# Editing a nanobody against a cyclic di-GMP-binding protein

Our starting design was a 115-residue nanobody, resting its CDRs and part of its framework on a cyclic diguanosine monophosphate-binding protein from Gammaproteobacteria.

The nanobody: QLQLVESGGGLVQAGGSMRLSCAASRNIDNFLVGWHRQAPGKQRELVAKIVDSYIGYADSVKGRFTISRDNTKNTVYLQMNSLKVEDTAVYYCAAYDGGGRRDYWGQGTQVTVSS

The target: MSDERRRFTRVPFDAETVLQQDALDISVQLVDISLRGLLVLRPAEWERANPNEPFLAIIDLSEGNRIRMEASLVHAEEGLVGFRCDHIDLDSISHLRRLVELNLGDEASLERELGTLLEPPEEA

A model of the two together, with the target as the first chain:
């Protein structure tokens, strides 16, 4: 039986992550992720994306587990691109919560990097 | 083609400090760089990561380890303070490119913490 905690300690670097937008399918390197959003390295194909339209982020975890997050750009820098989470389904939330608990996720640092757009919603 | 070389490992008494260096053969500004470690009989684990000003740490090392980089030297450092016997491991530097397409690893450097 696999130890889920051990497998998830490597996910931010090892998780295959794709940003999808219309016909674009861009492989990216995940830097961090939380329920509020995600941070990736700026991909070489970034210029092909429309920054004003939503993305679907798909993070493939080991053993077929997957996080699907609808996301909007909050900023793009020379090396980093940050996204706000617009929607995430219940199965994806379960996987993400486990990842954040077991991994190096730093929600406070991620929120600071992504700015005020990731502040908690005014209603629960 | 990126080459990474770790240095700075060795033997240290518990409570002591040590600094590891990861020297890259070329510019790594657009890379996510991580320090991993692997203790005997255990899985390799990420202990610290850095890209630009974004930094993350494993809970087991928070407050004791500090990752930093010097862009002019293409080098990433891991300052390890208040070392514990549990920190004994081979430490690896890894770099991941911006496209998520390739990872690069160094050969590792042994850190041994004695009580």
């Amino acid at each position: 039986m696999s130890d889920e905690r051990r497998r998830f300690t490597r996910v931010p670097f090892d998780a295959e992550t794709v940003l999808q937008q219309d016909a674009l399918d861009i492989s990216v390197q995940l830097v961090d992720i939380s329920l509020r959003g995600l941070l990736v390295l700026r991909p070489a194909e970034w210029e092909r994306a429309n920054p004003n339209e939503p993305f679907l982020a798909i993070i493939d975890l080991s053993e077929g587990n997957r996080i699907r997050m609808e996301a909007s750009l909050v900023h793009a820098e020379e090396g980093l691109v940050g996204f706000r989470c617009d929607h995430i389904d219940l199965d994806s939330i379960s996987h993400l919560r486990r990842l954040v608990e077991l991994n190096l996720g730093d929600e406070a640092s991620l929120e600071r990097e992504l700015g005020t757009l990731l502040e908690p919603p005014e209603e629960a | 083609q990126l080459q990474l070389v770790e240095s700075g490992g060795g033997l240290v008494q518990a409570g002591g400090s040590m600094r590891l260096s990861c020297a890259a053969s070329r510019n790594i500004d657009n890379f996510l760089v991580g320090w991993h470690r692997q203790a005997p009989g255990k899985q390799r684990e990420l202990v610290a990561k850095i890209v630009d000003s974004y930094i993350g740490y494993a809970d087991s090392v928070k407050g004791r380890f500090t990752i930093s980089r010097d862009n002019t030297k293409n080098t990433v450092y891991l300052q390890m303070n208040s070392l514990k016997v549990e920190d004994t491991a081979v430490y690896y530097c890894a770099a991941y490119d911006g496209g998520g397409r390739r990872d690069y690893w160094g050969q590792g450097t042994q850190v041994t913490v004695s009580s």

Numbering runs sequentially along each chain, without an antibody scheme. Every structure and outcome here was computed, and none was measured.

The binder's Leu32, His36, Leu46, Lys49 and Tyr96 gathered around target Phe13, while its Val51 lay on a hydrophobic patch of target Val31, Leu41 and Leu80. Nearby, target Asp32 formed a salt bridge with binder Lys49 and a hydrogen bond with binder Tyr54. Each step edited the best design so far, the incumbent, and was judged against it.

## 1. V51M

The short version for V51M: predicted binding was far worse. In CDR2, valine had fitted against target Val31, Leu41 and Leu80; with methionine, no reliable pose emerged. Both are hydrophobic, so perhaps the extra length was the trouble.

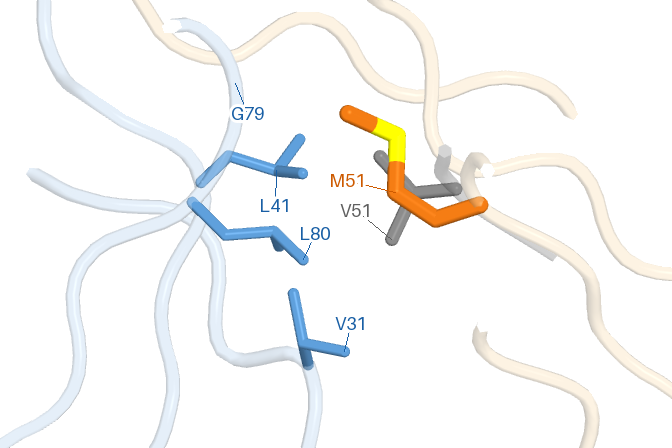
V51M, old side chain gray and new orange, with target Val31, Leu41 and Leu80 in blue. These views use one predicted model apiece and draw its polar contacts as dashes; the text follows the consensus of the predictions, so the two can differ.

## 2. G98L

With G98L, the binder was predicted to grip far worse. This CDR3 glycine had grazed target Val28, Gln29 and Leu41 through Pro43. The variant could not be placed confidently, suggesting too little room there for leucine.

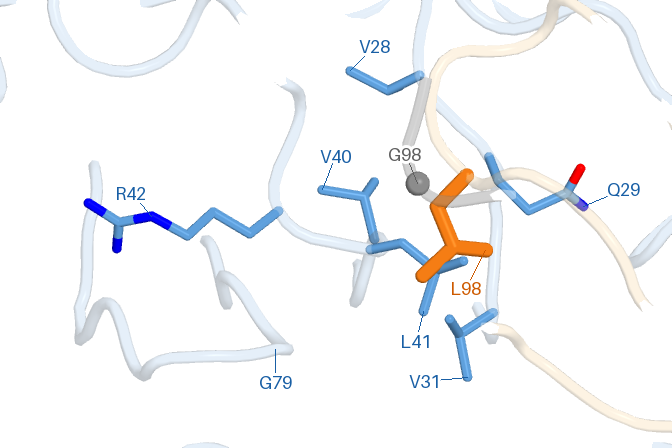
G98L laid onto the incumbent's pose, near target Val28, Gln29, Leu41 and Arg42.

## 3. L32R+V51I+G100P

The modelled grip of L32R+V51I+G100P loosened sharply, leaving no dependable pose. Binder Leu32, in CDR1, had rested on target Phe13, Val31 and Leu41, an awkward home for arginine's charge. But enlarging binder Val51 or stiffening CDR3 with proline could also have hurt.

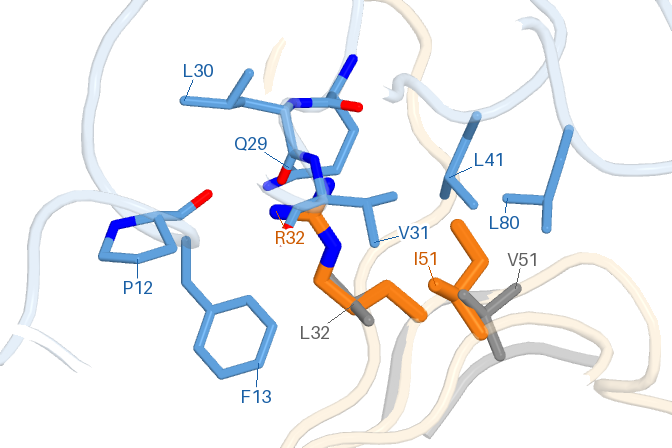
L32R and V51I laid onto the incumbent's pose, near target Phe13, Val31, Leu41 and Leu80.

## 4. G98T

The G98T variant was dropped, with far worse predicted binding and no settled pose. Threonine is smaller and more polar than leucine, but it branches close to the backbone and may still have crowded target Gln29 and Leu41.

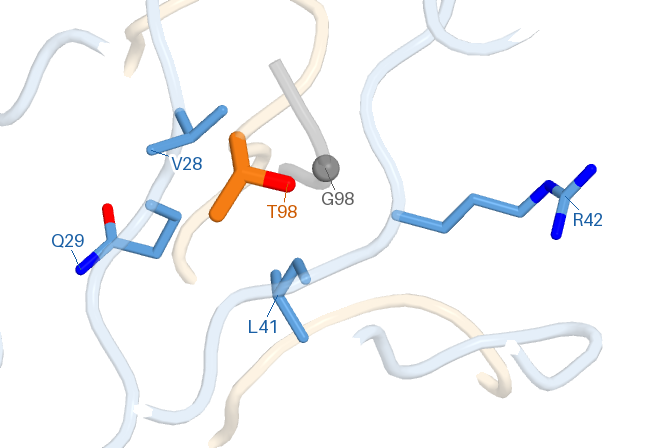
G98T laid onto the incumbent's pose, near target Val28, Gln29, Leu41 and Arg42.

## 5. F31L+V51L+Y96L

The short version for F31L+V51L+Y96L: much weaker predicted binding. Binder Phe31 had lacked a steady partner, whereas Val51 had covered the hydrophobic patch and Tyr96, in CDR3, had met target Phe13 and Gln29. With three edits and no trustworthy pose, we could not assign blame.

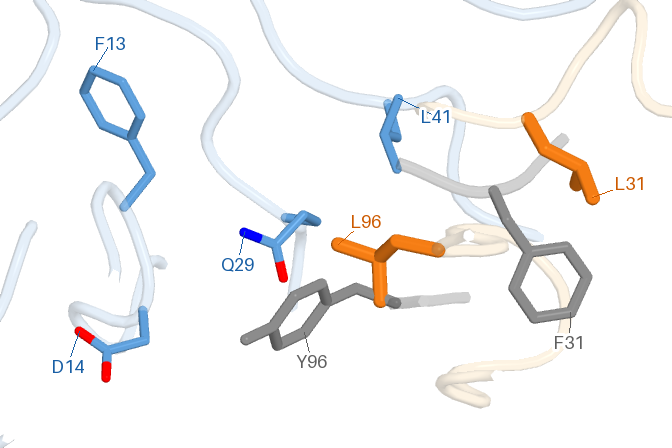
Y96L and F31L, with target Phe13, Asp14, Gln29 and Leu41.

## 6. G99S

With G99S, the binder gripped better in the prediction and became the incumbent. This CDR3 glycine had only brushed target Ser27 through Gln29; serine brought a backbone hydrogen bond with target Ser27. Being small but less flexible, it may have steadied the loop against that strand.

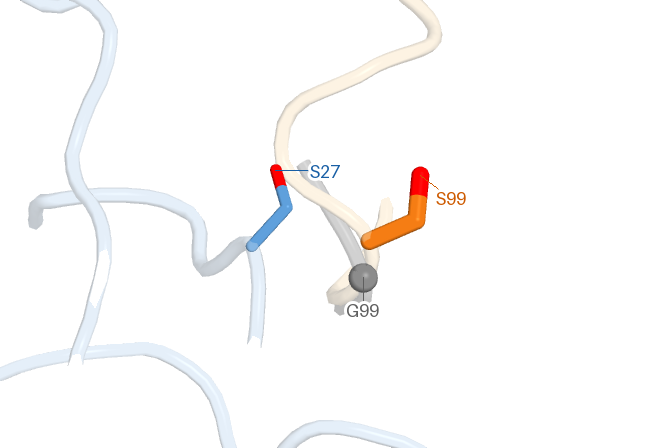
G99S beside target Ser27.

## 7. N30Q+S99N+G100Y

The computed grip of N30Q+S99N+G100Y loosened greatly. The pose shifted, and binder Asn99 traded the bond with target Ser27 for packing on Pro43 and Ala44 and a hydrogen bond to Ala44's backbone. Binder Gln30 only skimmed the target, and Tyr100 found no lasting partner. The new contacts apparently did not compensate.

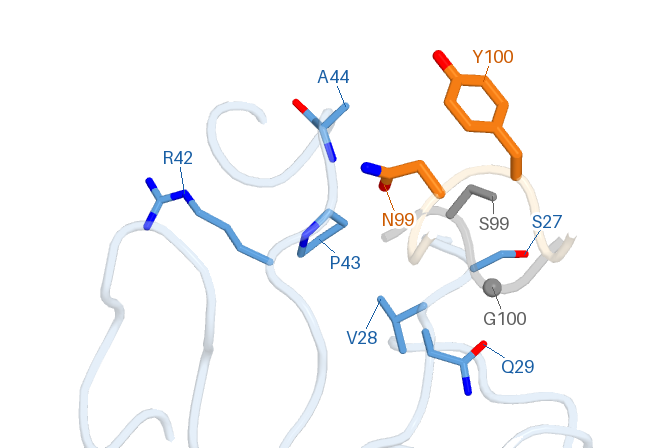
S99N and G100Y, with target Ser27, Gln29, Pro43 and Ala44.

## 8. Y54R

The Y54R variant was set aside, predicted to bind worse. The CDR2 tyrosine had lain against target Val31, Asp32, Leu39, Ser109 and Leu110, hydrogen-bonding to Asp32 and the Leu110 backbone. Arginine, in a different pose, made a salt bridge with target Asp32, seemingly a poor exchange for the ring's broad packing.

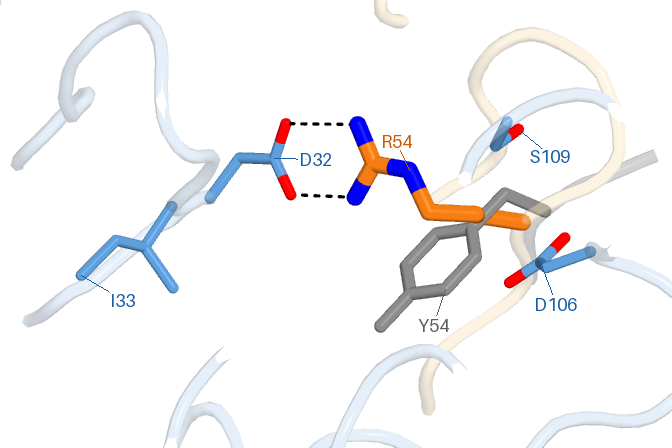
Y54R, the old binder laid onto the new pose, near target Asp32, Asp106 and Ser109.

## 9. G100V

The short version for G100V: worse expected binding. The CDR3 glycine had skimmed target Ser27 through Gln29; valine held no steady contact, and the pose shifted. New bonds formed elsewhere, to target Asp106 and Val28, but binder Ser99 lost its bond with target Ser27, which may have mattered more.

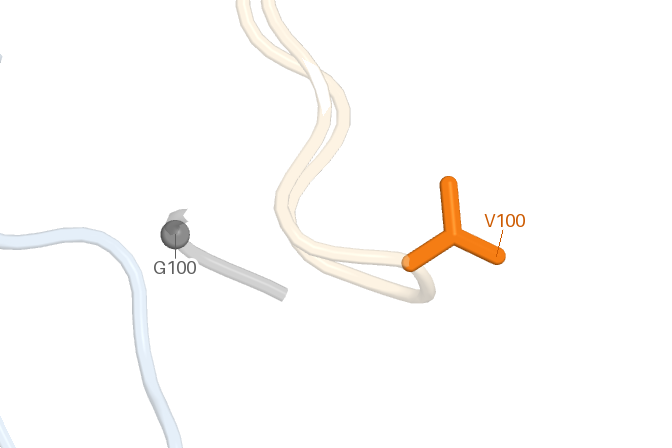
G100V, the old binder laid onto the new pose, with no target residue close enough to draw.

## 10. F31K+K49L+R101H

With F31K+K49L+R101H, the binder was modelled to grip far worse and had no convincing pose. Leucine could not replace binder Lys49's salt bridge to target Asp32 or its hydrogen bond to target Val31's backbone. That was a plausible cause, though binder Phe31 and Arg101 had also touched the target.

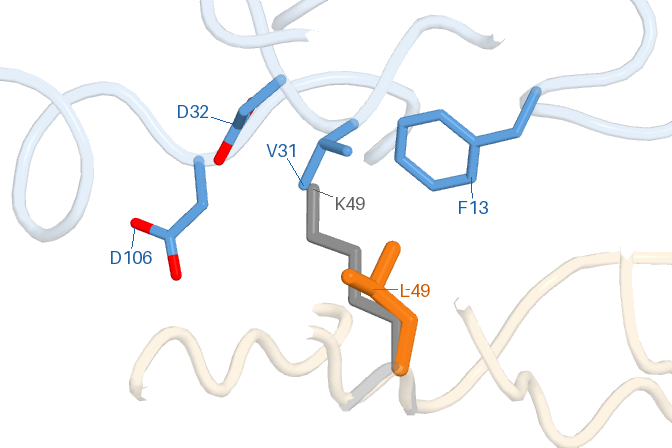
K49L laid onto the incumbent's pose, near target Phe13, Val31 and Asp32.

## 11. Y54L+G56S+D97G

The predicted grip of Y54L+G56S+D97G loosened drastically, and its placement became uncertain. Binder Gly56 and Asp97 had made only glancing contacts, so suspicion fell on losing the tyrosine's ring and hydroxyl near target Asp32. Changes in loop flexibility could have contributed too.

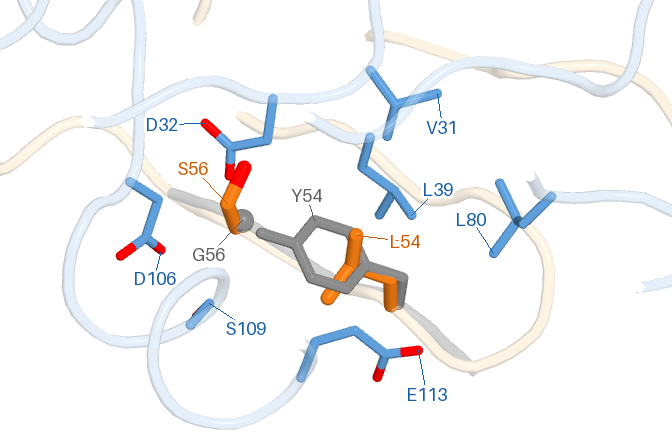
Y54L and G56S laid onto the incumbent's pose, near target Asp32, Leu39 and Asp106.

## 12. D52Q+G98A+D103Q

The D52Q+G98A+D103Q variant was a keeper, predicted to bind better. Binder Ala98 nestled against target Leu41 and formed a backbone-to-backbone hydrogen bond with target Gln29. A methyl group apparently fitted where leucine and threonine had not.

Meanwhile, D103Q removed a negative charge near target Asp14, and binder Gln52 lightly touched target Gly79 and Leu80. All three edits went forward, and none could be credited alone.

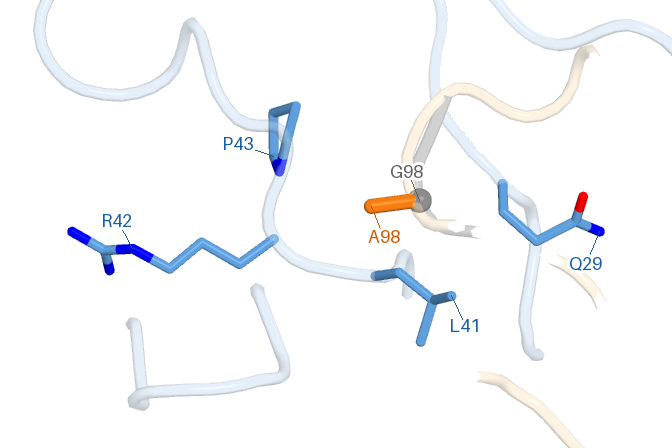
G98A, with target Gln29, Leu41, Arg42 and Pro43.

## 13. Y57V

The short version for Y57V: predicted binding was about the same. At this CDR2 position, either side chain merely grazed target Asp106, so there was probably little to lose. The incumbent kept its tyrosine.

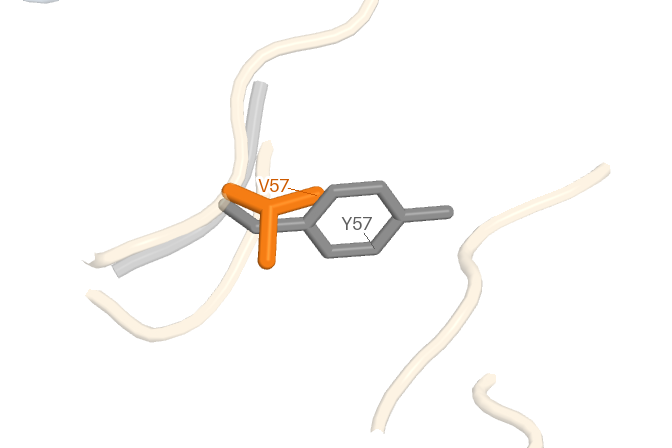
Y57V, with no target residue close enough to draw.

## 14. S99M

With S99M, the binder was expected to grip far worse. The backbone hydrogen bond with target Ser27 vanished, leaving faint contact with target Ser27 through Gln29. A long, greasy side chain may have kept CDR3 from settling there.

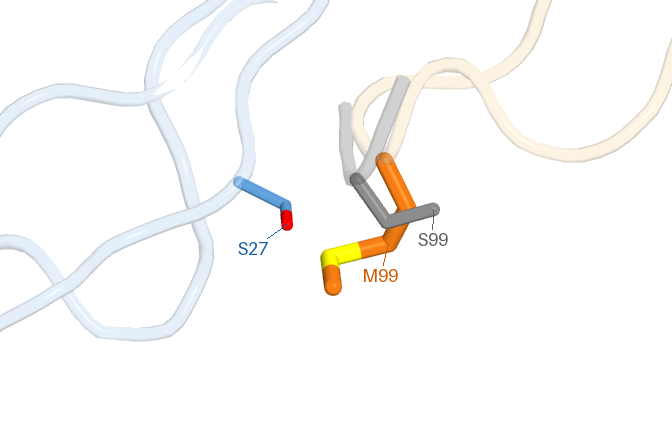
S99M beside target Ser27.

## 15. Y96V

The modelled grip of the Y96V variant tightened, making it the incumbent. Valine met target Phe13 and Gln29 as tyrosine had, so those contacts did not explain the gain.

Perhaps the smaller side chain let its neighbours resettle. Binder His36 picked up packing on target Phe13 as binder Lys49 lost it, binder Leu32 traded target Leu41 for Gln29, and binder Arg44 gained a backbone hydrogen bond with target Arg10.

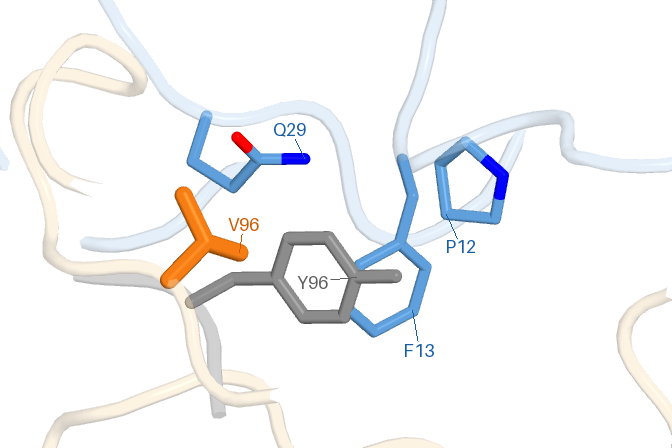
Y96V, with target Pro12, Phe13 and Gln29.

## 16. L32I+Y54G+R101Q

The L32I+Y54G+R101Q variant was discarded, with far worse predicted binding and no credible pose. Glycine removed the whole side chain that had bonded to target Asp32 and Leu110. That seemed the likeliest cause, although isoleucine may have fitted target Phe13 poorly; binder Arg101 had been peripheral.

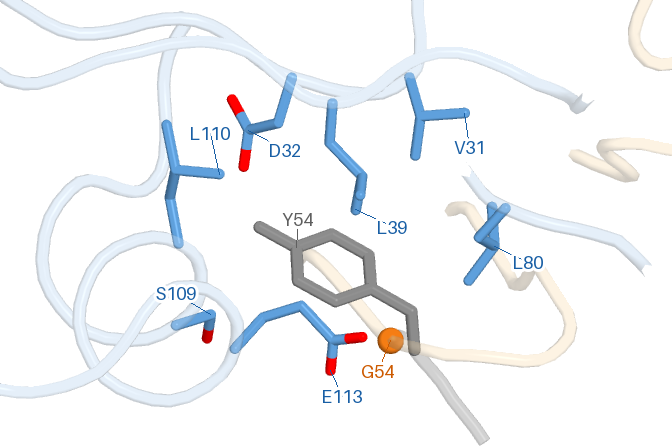
Y54G laid onto the incumbent's pose, near target Asp32, Leu39, Leu110 and Glu113.

## What this target wants from a binder

The best design carried D52Q+Y96V+G98A+S99's parent edit G99S+D103Q and was predicted to bind far better than the start, with a confidently modelled interface.

Its sequence: QLQLVESGGGLVQAGGSMRLSCAASRNIDNFLVGWHRQAPGKQRELVAKIVQSYIGYADSVKGRFTISRDNTKNTVYLQMNSLKVEDTAVYYCAAVDASGRRQYWGQGTQVTVSS

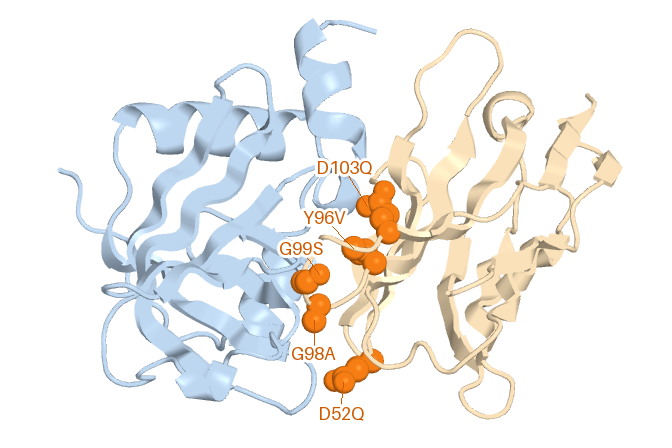
The final complex, target pale blue and binder pale orange, with side chains changed from the start as orange spheres.

So what did the predictions favor? First, compact hydrophobic side chains at binder positions 32, 51 and 96, covering target Phe13 and the Val31 patch. Second, binder Lys49 and Tyr54, offering target Asp32 a positive charge and a hydroxyl, with a ring to pack around it. Third, small CDR3 residues, Ala98 and Ser99, allowing backbone hydrogen bonds with target Gln29 and Ser27. Neutral binder Gln103 plausibly suited the neighbourhood of target Asp14, and the framework added bonds to target Thr9, Arg10 and Asn103.

The predictions argued against methionine at binder position 51, against bulky or branched side chains at 98 through 100, and against every variant that gave up Lys49 or Tyr54.